A lone phenylalanine sits just past a helix at the C-terminal end of the target, a pyruvate kinase sequence from Eubacteriales that may represent a single domain. The starting nanobody covered this ring, the helix and some neighboring strands. All structures and binding outcomes described here were predicted by computer, not measured.

Target: MTGIIDRFEGEFCVVEMENGSMRDVRILDIPAGSKEGDVLIFKDNKIFLNKAETEKRKREIEELMKDMFQ

Starting nanobody: QVQLVESGGGVVQTGDSLMLSCTVSGHISSSYPMGWFRQTPRKQREFVAAINGMFGIEIYGNSVKGRFTVSRDNAKNMVYLRMNSLKPEDTAVYFCAVLEINLFDTSREGPQFYWGQGTQVTVSS

Computed backbone of the complex, before any changes:
């Protein structure tokens, strides 16, 4: 299951899940160095960082901004 | 209901600087781009600048590049427009906008703009 880090609040980060829900995740349970906008994979009770998908979504958002802000 | 309120507009002289602020009531994701448009009575609304707070992406209209800077405070749900080297041509009503998006679907059909009420900026000769 895929999610994107929305923000950090204290000892937790808030993750927007692909099903539309928001999940509070302990910072201790996410990969070190994770930041807002990083794509996380939830599998087998572990959480992995998908750097490639993170960069892909960043590029897609930039293109959307260029198209919508005219 | 998301509401946007601009402030900081006023009357200034050519060459002056001015900073506009926009406060968003209610929570919005840092992933939602926010930005500024401006309008004069005779022209269509013109894009000024936009920022995505999550990735730090900034884009600028050609007429303001190098003079204006957009920035965002995600914690306070505020967006700013710093305007330097103002010219009479910059006189307009400036509108704050937020673009509601879905990070999992970047198609153009989903995104929707929400607009503020506008703040007047007048640059005298």
């Amino acid at each position: 299951m895929t999610g994107i880090i929305d923000r950090f609040e204290g000892e937790f980060c808030v993750v927007e899940m692909e099903n539309g829900s928001m999940r509070d995740v302990r910072i201790l349970d996410i990969p070190a160095g994770s930041k807002e906008g990083d794509v996380l994979i939830f599998k087998d009770n572990k959480i992995f960082l998908n750097k490639a998908e993170t960069e892909k979504r960043k590029r897609e958002i930039e293109e959307l901004m260029k198209d919508m802000f005219q | 209901q998301v509401q946007l309120v601009e402030s900081g507009g006023g009357v200034v002289q050519t060459g002056d600087s001015l900073m506009l602020s926009c406060t968003v009531s209610g929570h919005i994701s840092s992933s939602y781009p926010m930005g500024w448009f401006r309008q004069t009575p005779r022209k269509q609304r013109e894009f000024v600048a936009a920022i995505n707070g999550m990735f730090g992406i900034e884009i600028y209209g050609n007429s303001v590049k190098g003079r204006f800077t957009v920035s965002r405070d995600n914690a306070k749900n505020m967006v700013y427009l710093r305007m330097n080297s103002l010219k009479p041509e910059d006189t307009a009503v400036y509108f704050c906008a937020v673009l509601e998006i879905n990070l999992f679907d970047t198609s153009r059909e989903g995104p929707q703009f929400y607009w503020g009420q506008g703040t007047q900026v007048t640059v005298s000769s």

Numbering is sequential along each chain, not by an antibody scheme. Substituted residues belong to the binder, and their contact partners to the target. Each variant was built on and compared with the template, the best design up to that point.

## Variant 1: P33R/L103G

Pro33 in CDR1 lay against the target's Met65 and Phe69. Leu103 in CDR3 touched Ile4 and Ile61, and its backbone hydrogen-bonded to Arg57. The variant was predicted to bind far worse. No reliable pose emerged, though burying a charge and removing a hydrophobic side chain could each be costly.

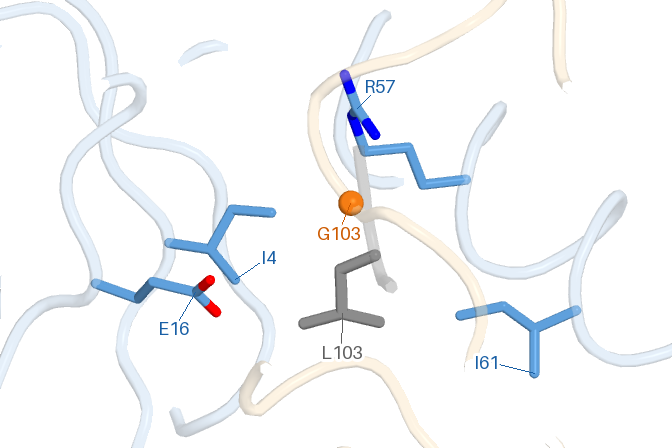
L103G near the target's Ile4, Arg57 and Ile61, with the old side chain gray, the new orange and target residues blue. Dashes in these pictures mark polar contacts in a single prediction; a bond that most other predictions lack is treated as absent in the text.

## Variant 2: F55V/L103F

Phe55 in CDR2 contacted Gly37, Lys58 and Ile61, and Leu103 spanned Ile4 and Ile61. Against the template, computed binding was worse. Val55 no longer reached Gly37, while Phe103 kept the hydrophobic partners but lost the hydrogen bond to Arg57. Either loss may have mattered.

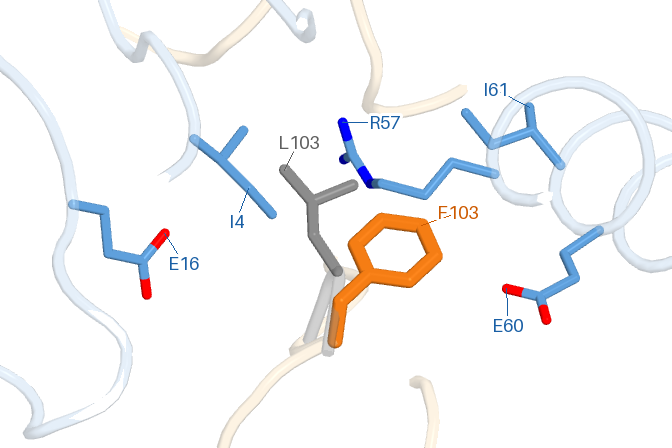
L103F beside the target's Ile4, Arg57 and Ile61.

## Variant 3: S30N/I101Y

Ser30 in CDR1 hydrogen-bonded to Glu36, and Ile101 in CDR3 rested on Ile61 and Leu64. The pair had essentially no predicted effect, and the template stayed. Asn30 bonded to Asp6 instead, and Tyr101 kept the same partners. The binder's Ser29 lost Asp6 but gained Glu16, suggesting that this polar edge can trade hydrogen bonds.

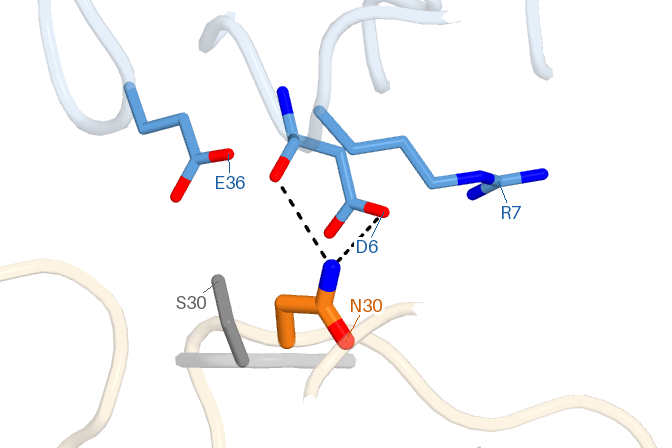
S30N with the target's Asp6, Arg7 and Glu36.

## Variant 4: S29D/I59L/F104V

Ser29 hydrogen-bonded to Asp6, and Ile59 in CDR2 touched Met65, Lys66 and Phe69. Phe104 in CDR3 covered the target's Thr2 to Ile4 and Glu16 to Glu18. With these substitutions, modelled binding was reduced. Asp29 sat near Asp6 and Glu16, Leu59 lost Phe69, and Val104 retained only Glu18. Repulsion and lost packing plausibly both contributed.

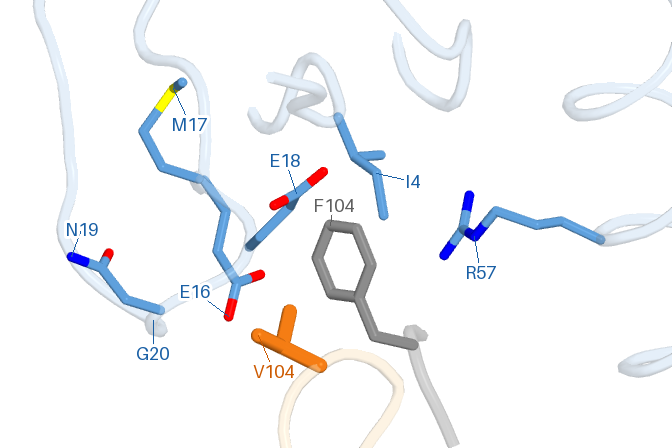
F104V near the target's Ile4, Glu16, Met17 and Glu18.

## Variant 5: I57V/F104W/F113P

Ile57 in CDR2 met Glu62 and Met65, Phe104 covered the strands, and Phe113 in CDR3 lay on Met68 and Phe69. The binder was expected to bind much less tightly. Val57 and Trp104 kept their partners, the latter adding Arg57, but Pro113 lost steady contact. That makes proline the likeliest culprit, though it was not tested alone.

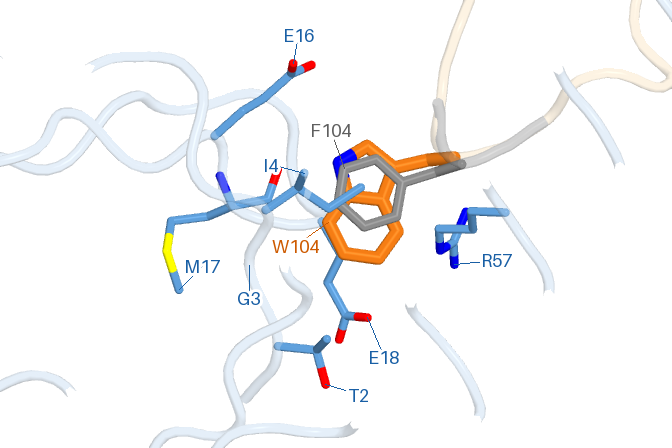
F104W against the target's Thr2 to Ile4, Glu16 to Glu18 and Arg57.

## Variant 6: Y32D/T106L/R108P

Tyr32 in CDR1 and Thr106 and Arg108 in CDR3 had no steady target contacts. Predicted binding was about equal, so the template was kept. Leu106 reached Glu60 and Ile61, Pro108 grazed Leu64 and Met68, and Asp32 stayed clear. The binder's Ile59, Ile101 and Leu103 lost some packing, perhaps cancelling any gain.

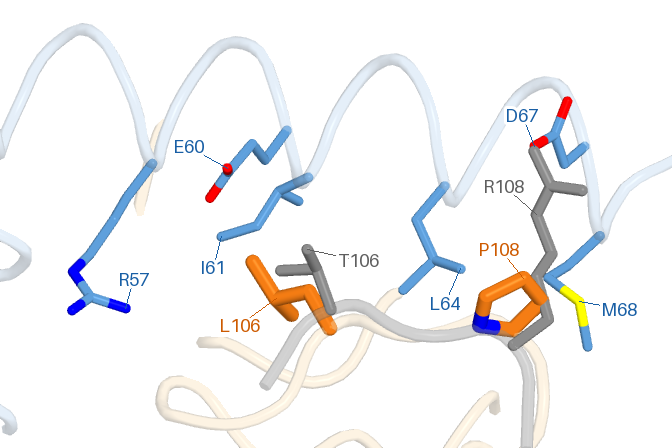
T106L/R108P along the target's Glu60, Ile61, Leu64 and Met68.

## Variant 7: P33L/L103M/F113M

Pro33 and Phe113 both touched Phe69, while Leu103 touched Ile4 and Ile61. The computed result was far worse than the template, with no dependable pose. All the replacements were hydrophobic, so shape may matter here as well as greasiness.

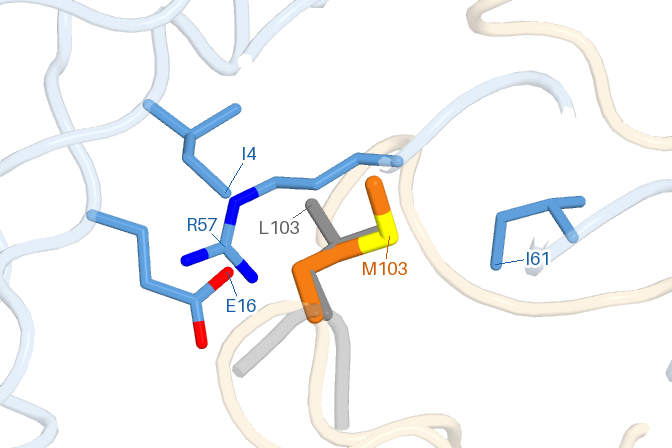
L103M near the target's Ile4, Arg57 and Ile61.

## Variant 8: F55Y/F113W

Phe55 lay on Gly37, Lys58 and Ile61, and Phe113 on Met68 and Phe69. The prediction was favorable, and this variant became the template. Tyr55 hydrogen-bonded to the backbone of Gly37, and Trp113 presented a larger ring to the same partners. Both preserved aromatic packing while adding something, so either could explain the gain.

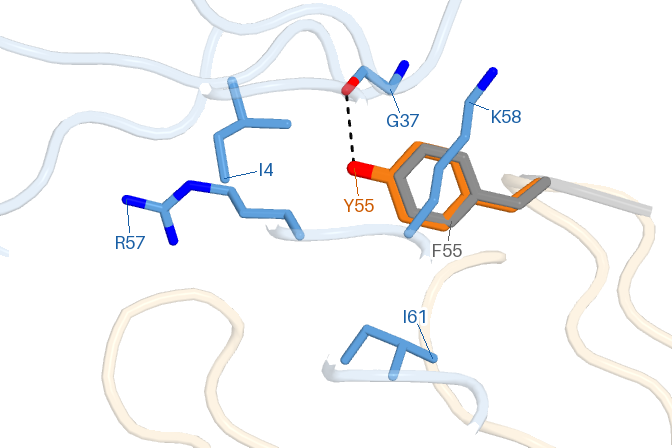
F55Y with the target's Gly37, Lys58 and Ile61.

## Variant 9: P33A/G35N/T106D

Pro33 lay on Met65 and Phe69, Gly35 in CDR1 brushed Phe69, and Thr106 now brushed Glu60, Ile61 and Leu64. With these changes, predicted binding fell sharply. The pose was too uncertain to interpret, but disturbed packing around Phe69 or an acid near Glu60 could be responsible.

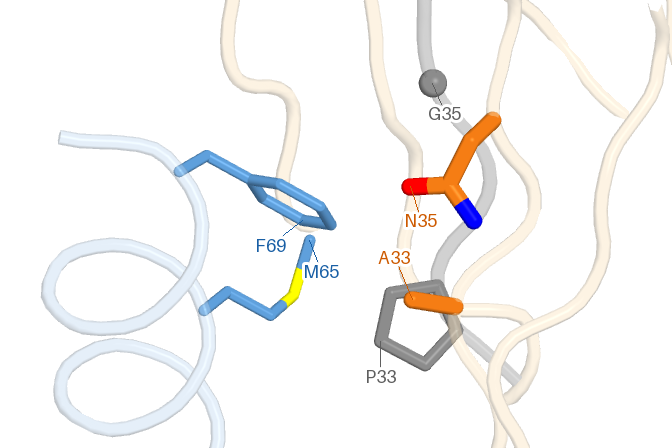
P33A/G35N near the target's Met65 and Phe69.

## Variant 10: G53S/I101V/T106L

Gly53 in CDR2 had no steady contact, while Ile101 and Thr106 only skimmed the helix around Ile61 and Leu64. The binder was expected to bind more tightly, and all three substitutions were carried forward. Val101 settled on Ile61, Leu106 met Glu60 and Ile61, and Ser53 remained out of contact. Better helix coverage is a plausible reason, although T106L had brought no net gain in variant 6.

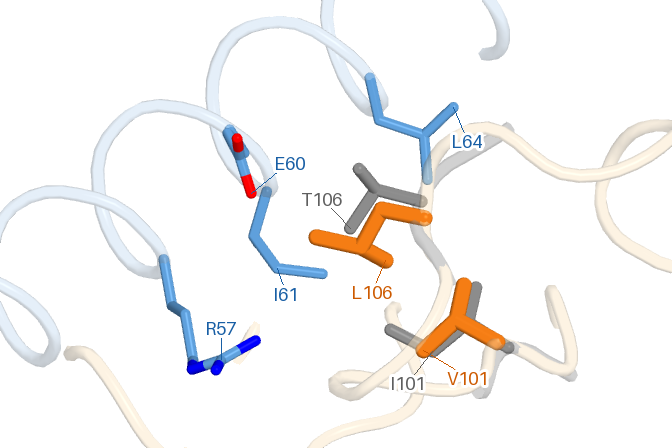
T106L/I101V against the target's Glu60, Ile61 and Leu64.

## Variant 11: M34S/S107T/P111A

Met34 in CDR1 grazed Phe69. In CDR3, Ser107 had no steady partner and Pro111 rested on Leu64. This variant was predicted to bind better and became the template. Ser34, Thr107 and Ala111 only lightly touched Phe69, Leu64 and Met68, respectively, which explains little. The binder's Arg108 gained packing on Met68, so CDR3 may have settled differently.

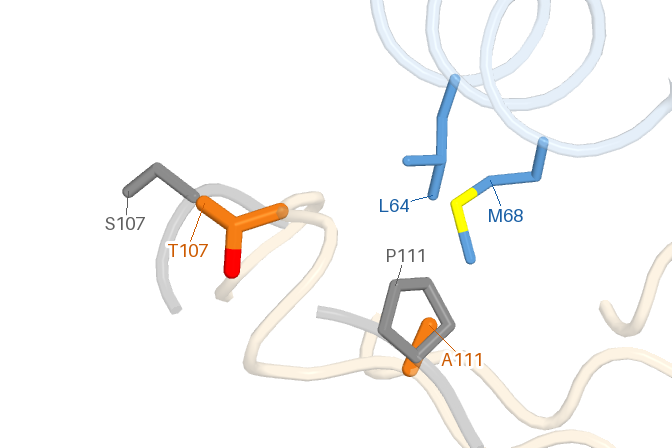
P111A/S107T beside the target's Leu64 and Met68.

## Variant 12: M54K/F104N/R108W

Met54 in CDR2 touched Asp6 and Gly37, and Phe104 covered the strands. Arg108 lay on Met68 and formed a salt bridge with Asp67. Relative to the template, modelled binding was far worse. Lys54 paired with Asp6, but Asn104 scarcely reached the target, and Trp108 packed on Leu64 and Met68 without the bridge. The binder's Tyr55 also lost its bond to Gly37. The new ion pair apparently could not compensate.

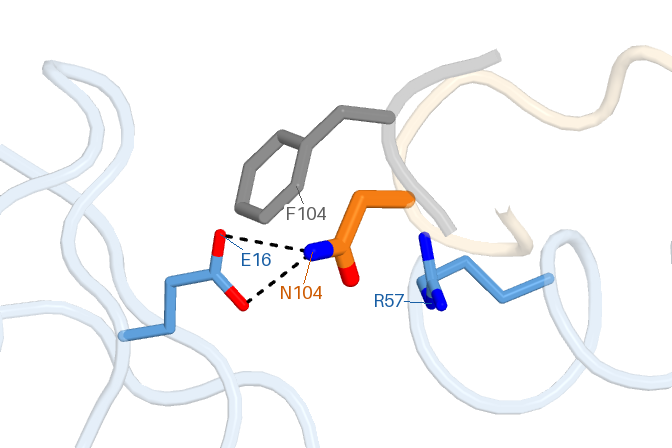
F104N near the target's Glu16 and Arg57, with the old binder laid onto the new pose.

## Variant 13: S31K/I59L/L103K

Ser31 in CDR1 skimmed Ile61, Ile59 touched Met65, and Leu103 rested on Ile4. The set was strongly unfavorable in the prediction. Lys31 formed a salt bridge with Glu36, Lys103 paired with Asp6 and Glu16, and Leu59 added Lys66. However, the packing on Ile4 disappeared, as did the hydrogen bonds of the binder's Ser29 and Ser30. Charges pay to shed water, and these may not have recovered the cost.

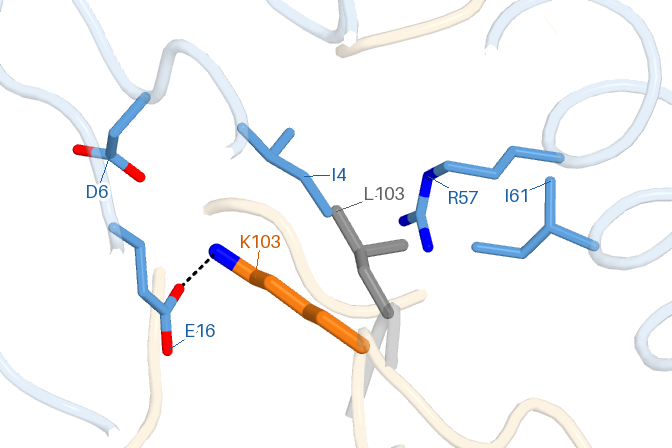
L103K among the target's Ile4, Asp6, Glu16 and Arg57.

## Variant 14: N52S/W113F

Asn52 in CDR2 touched Met65, and Trp113 covered Met68 and Phe69. With both applied, computed binding was reduced. The smaller side chains kept the same partners, while the binder's Ser30 lost its bond to Glu36. This fits a preference for tryptophan at 113, but N52S prevents a firm assignment.

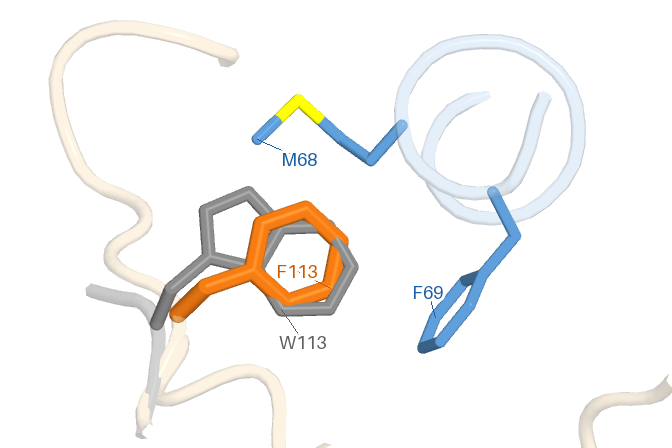
W113F against the target's Met68 and Phe69.

## Variant 15: L99K/F104P/L106Q

In CDR3, Leu99 lay on Met68 and Phe69, Phe104 on the strands, and Leu106 on Glu60 and Ile61. The binder was expected to bind far less tightly. Lys99 only brushed Leu64, Pro104 shifted to Glu53, and Gln106 lost steady contact. The loop had probably surrendered too much hydrophobic packing.

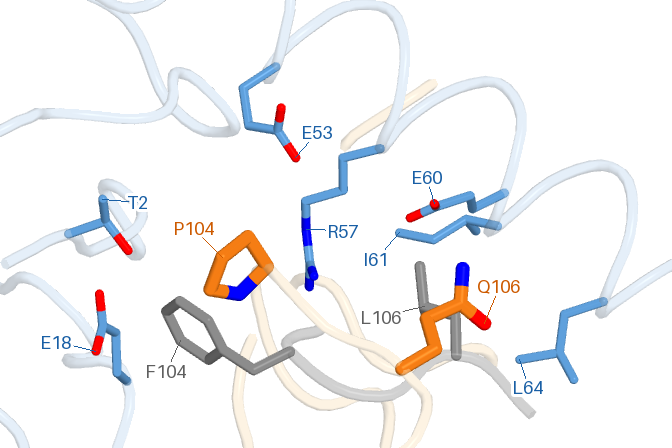
F104P/L106Q near the target's Glu18, Glu53, Glu60 and Ile61.

## Variant 16: I59Y/F104V/W113I

Ile59 touched Met65, Phe104 spanned the strands, and Trp113 covered Met68 and Phe69. Predicted binding was much worse. Tyr59 hydrogen-bonded to the backbone of Met65, Lys66 and Phe69, and Ile113 kept its partners, but Val104 again reached only Glu18. Losing the large rings likely outweighed the new bonds.

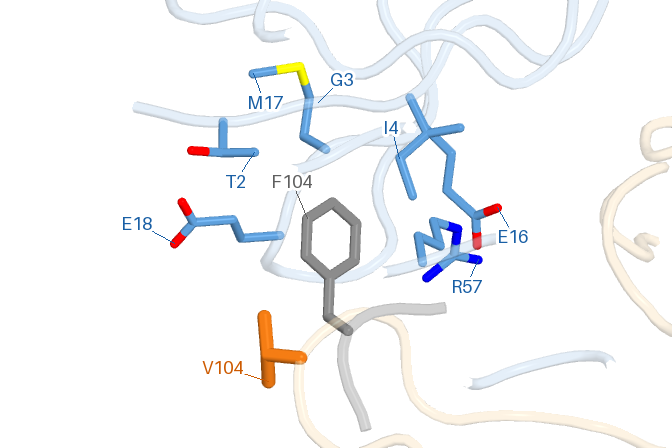
F104V near the target's Gly3, Ile4 and Glu16 to Glu18.

## Variant 17: Y55L/L99R/L106Y

Tyr55 bonded to Gly37, Leu99 lay on Met68 and Phe69, and Leu106 met Glu60 and Ile61. The computed outcome fell far below the template. Tyr106 spread along the helix, but Leu55 lost Gly37, bonding through its backbone to Lys58, and Arg99 lost Phe69. The binder's Arg108 also lost its salt bridge. Wider helix contact seemingly could not repay these losses.

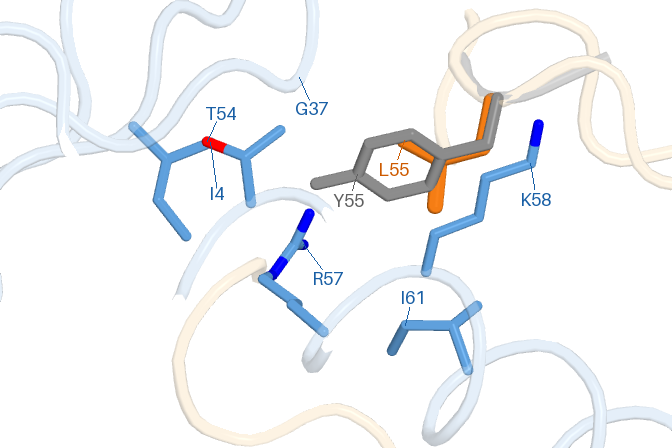
Y55L with the target's Gly37, Lys58 and Ile61.

## Variant 18: I51R/Y55R

Ile51 in CDR2 grazed Met65, while Tyr55 lay on Gly37, Lys58 and Ile61. The pair was predicted to be highly unfavorable. Arg51 still only grazed Met65. Arg55 formed a salt bridge with Glu55 but left Gly37 and Ile61 and sat close to Lys58, so lost packing and repulsion may both have counted.

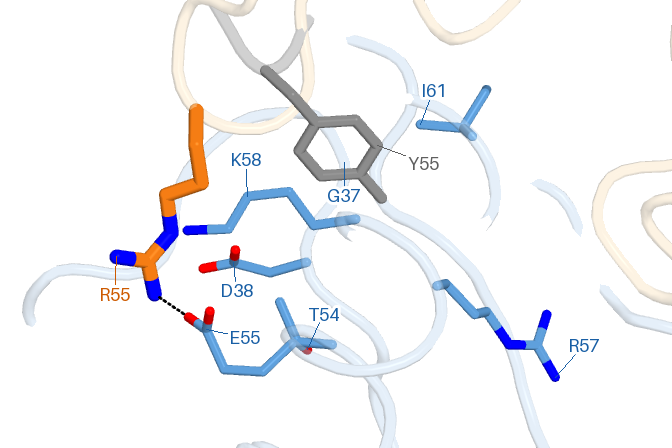
Y55R among the target's Gly37, Glu55, Lys58 and Ile61.

## What the target favors

The best design was variant 11, carrying M34S/G53S/F55Y/I101V/T106L/S107T/P111A/F113W. Its interface was modelled with confidence, and it was predicted to bind far better than the starting nanobody.

Final nanobody: QVQLVESGGGVVQTGDSLMLSCTVSGHISSSYPSGWFRQTPRKQREFVAAINSMYGIEIYGNSVKGRFTVSRDNAKNMVYLRMNSLKPEDTAVYFCAVLEVNLFDLTREGAQWYWGQGTQVTVSS

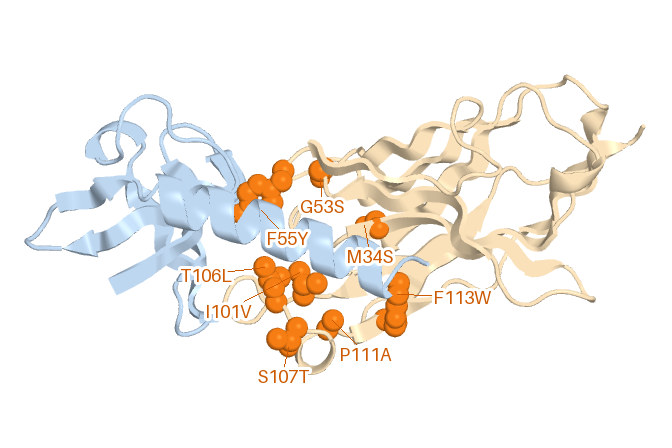
The final complex, with the target pale blue, the binder pale orange and side chains that differ from the start as orange spheres.

The predictions favor hydrophobic cover for the target's Met65, Met68 and Phe69, supplied by the binder's Pro33, Ala50, Ile57, Ile59, Leu99, Trp113 and framework Phe37 and Phe47. They also favor tyrosine at 55 to reach the backbone of Gly37, leucine at 103 on Ile4, phenylalanine at 104 across the strands, and leucine at 106 on the helix. At the edges, the binder's Ser29, Ser30 and Arg108 offer polar partners to Asp6, Glu36 and Asp67.

The predictions disfavor replacing Pro33 or Leu103, shrinking the rings at 55, 104 or 113, placing an acid near the target's Asp6 and Glu16, and trading hydrophobic packing for charge, even when a salt bridge forms. Because substitutions always came in groups, these preferences are inferences rather than isolated effects.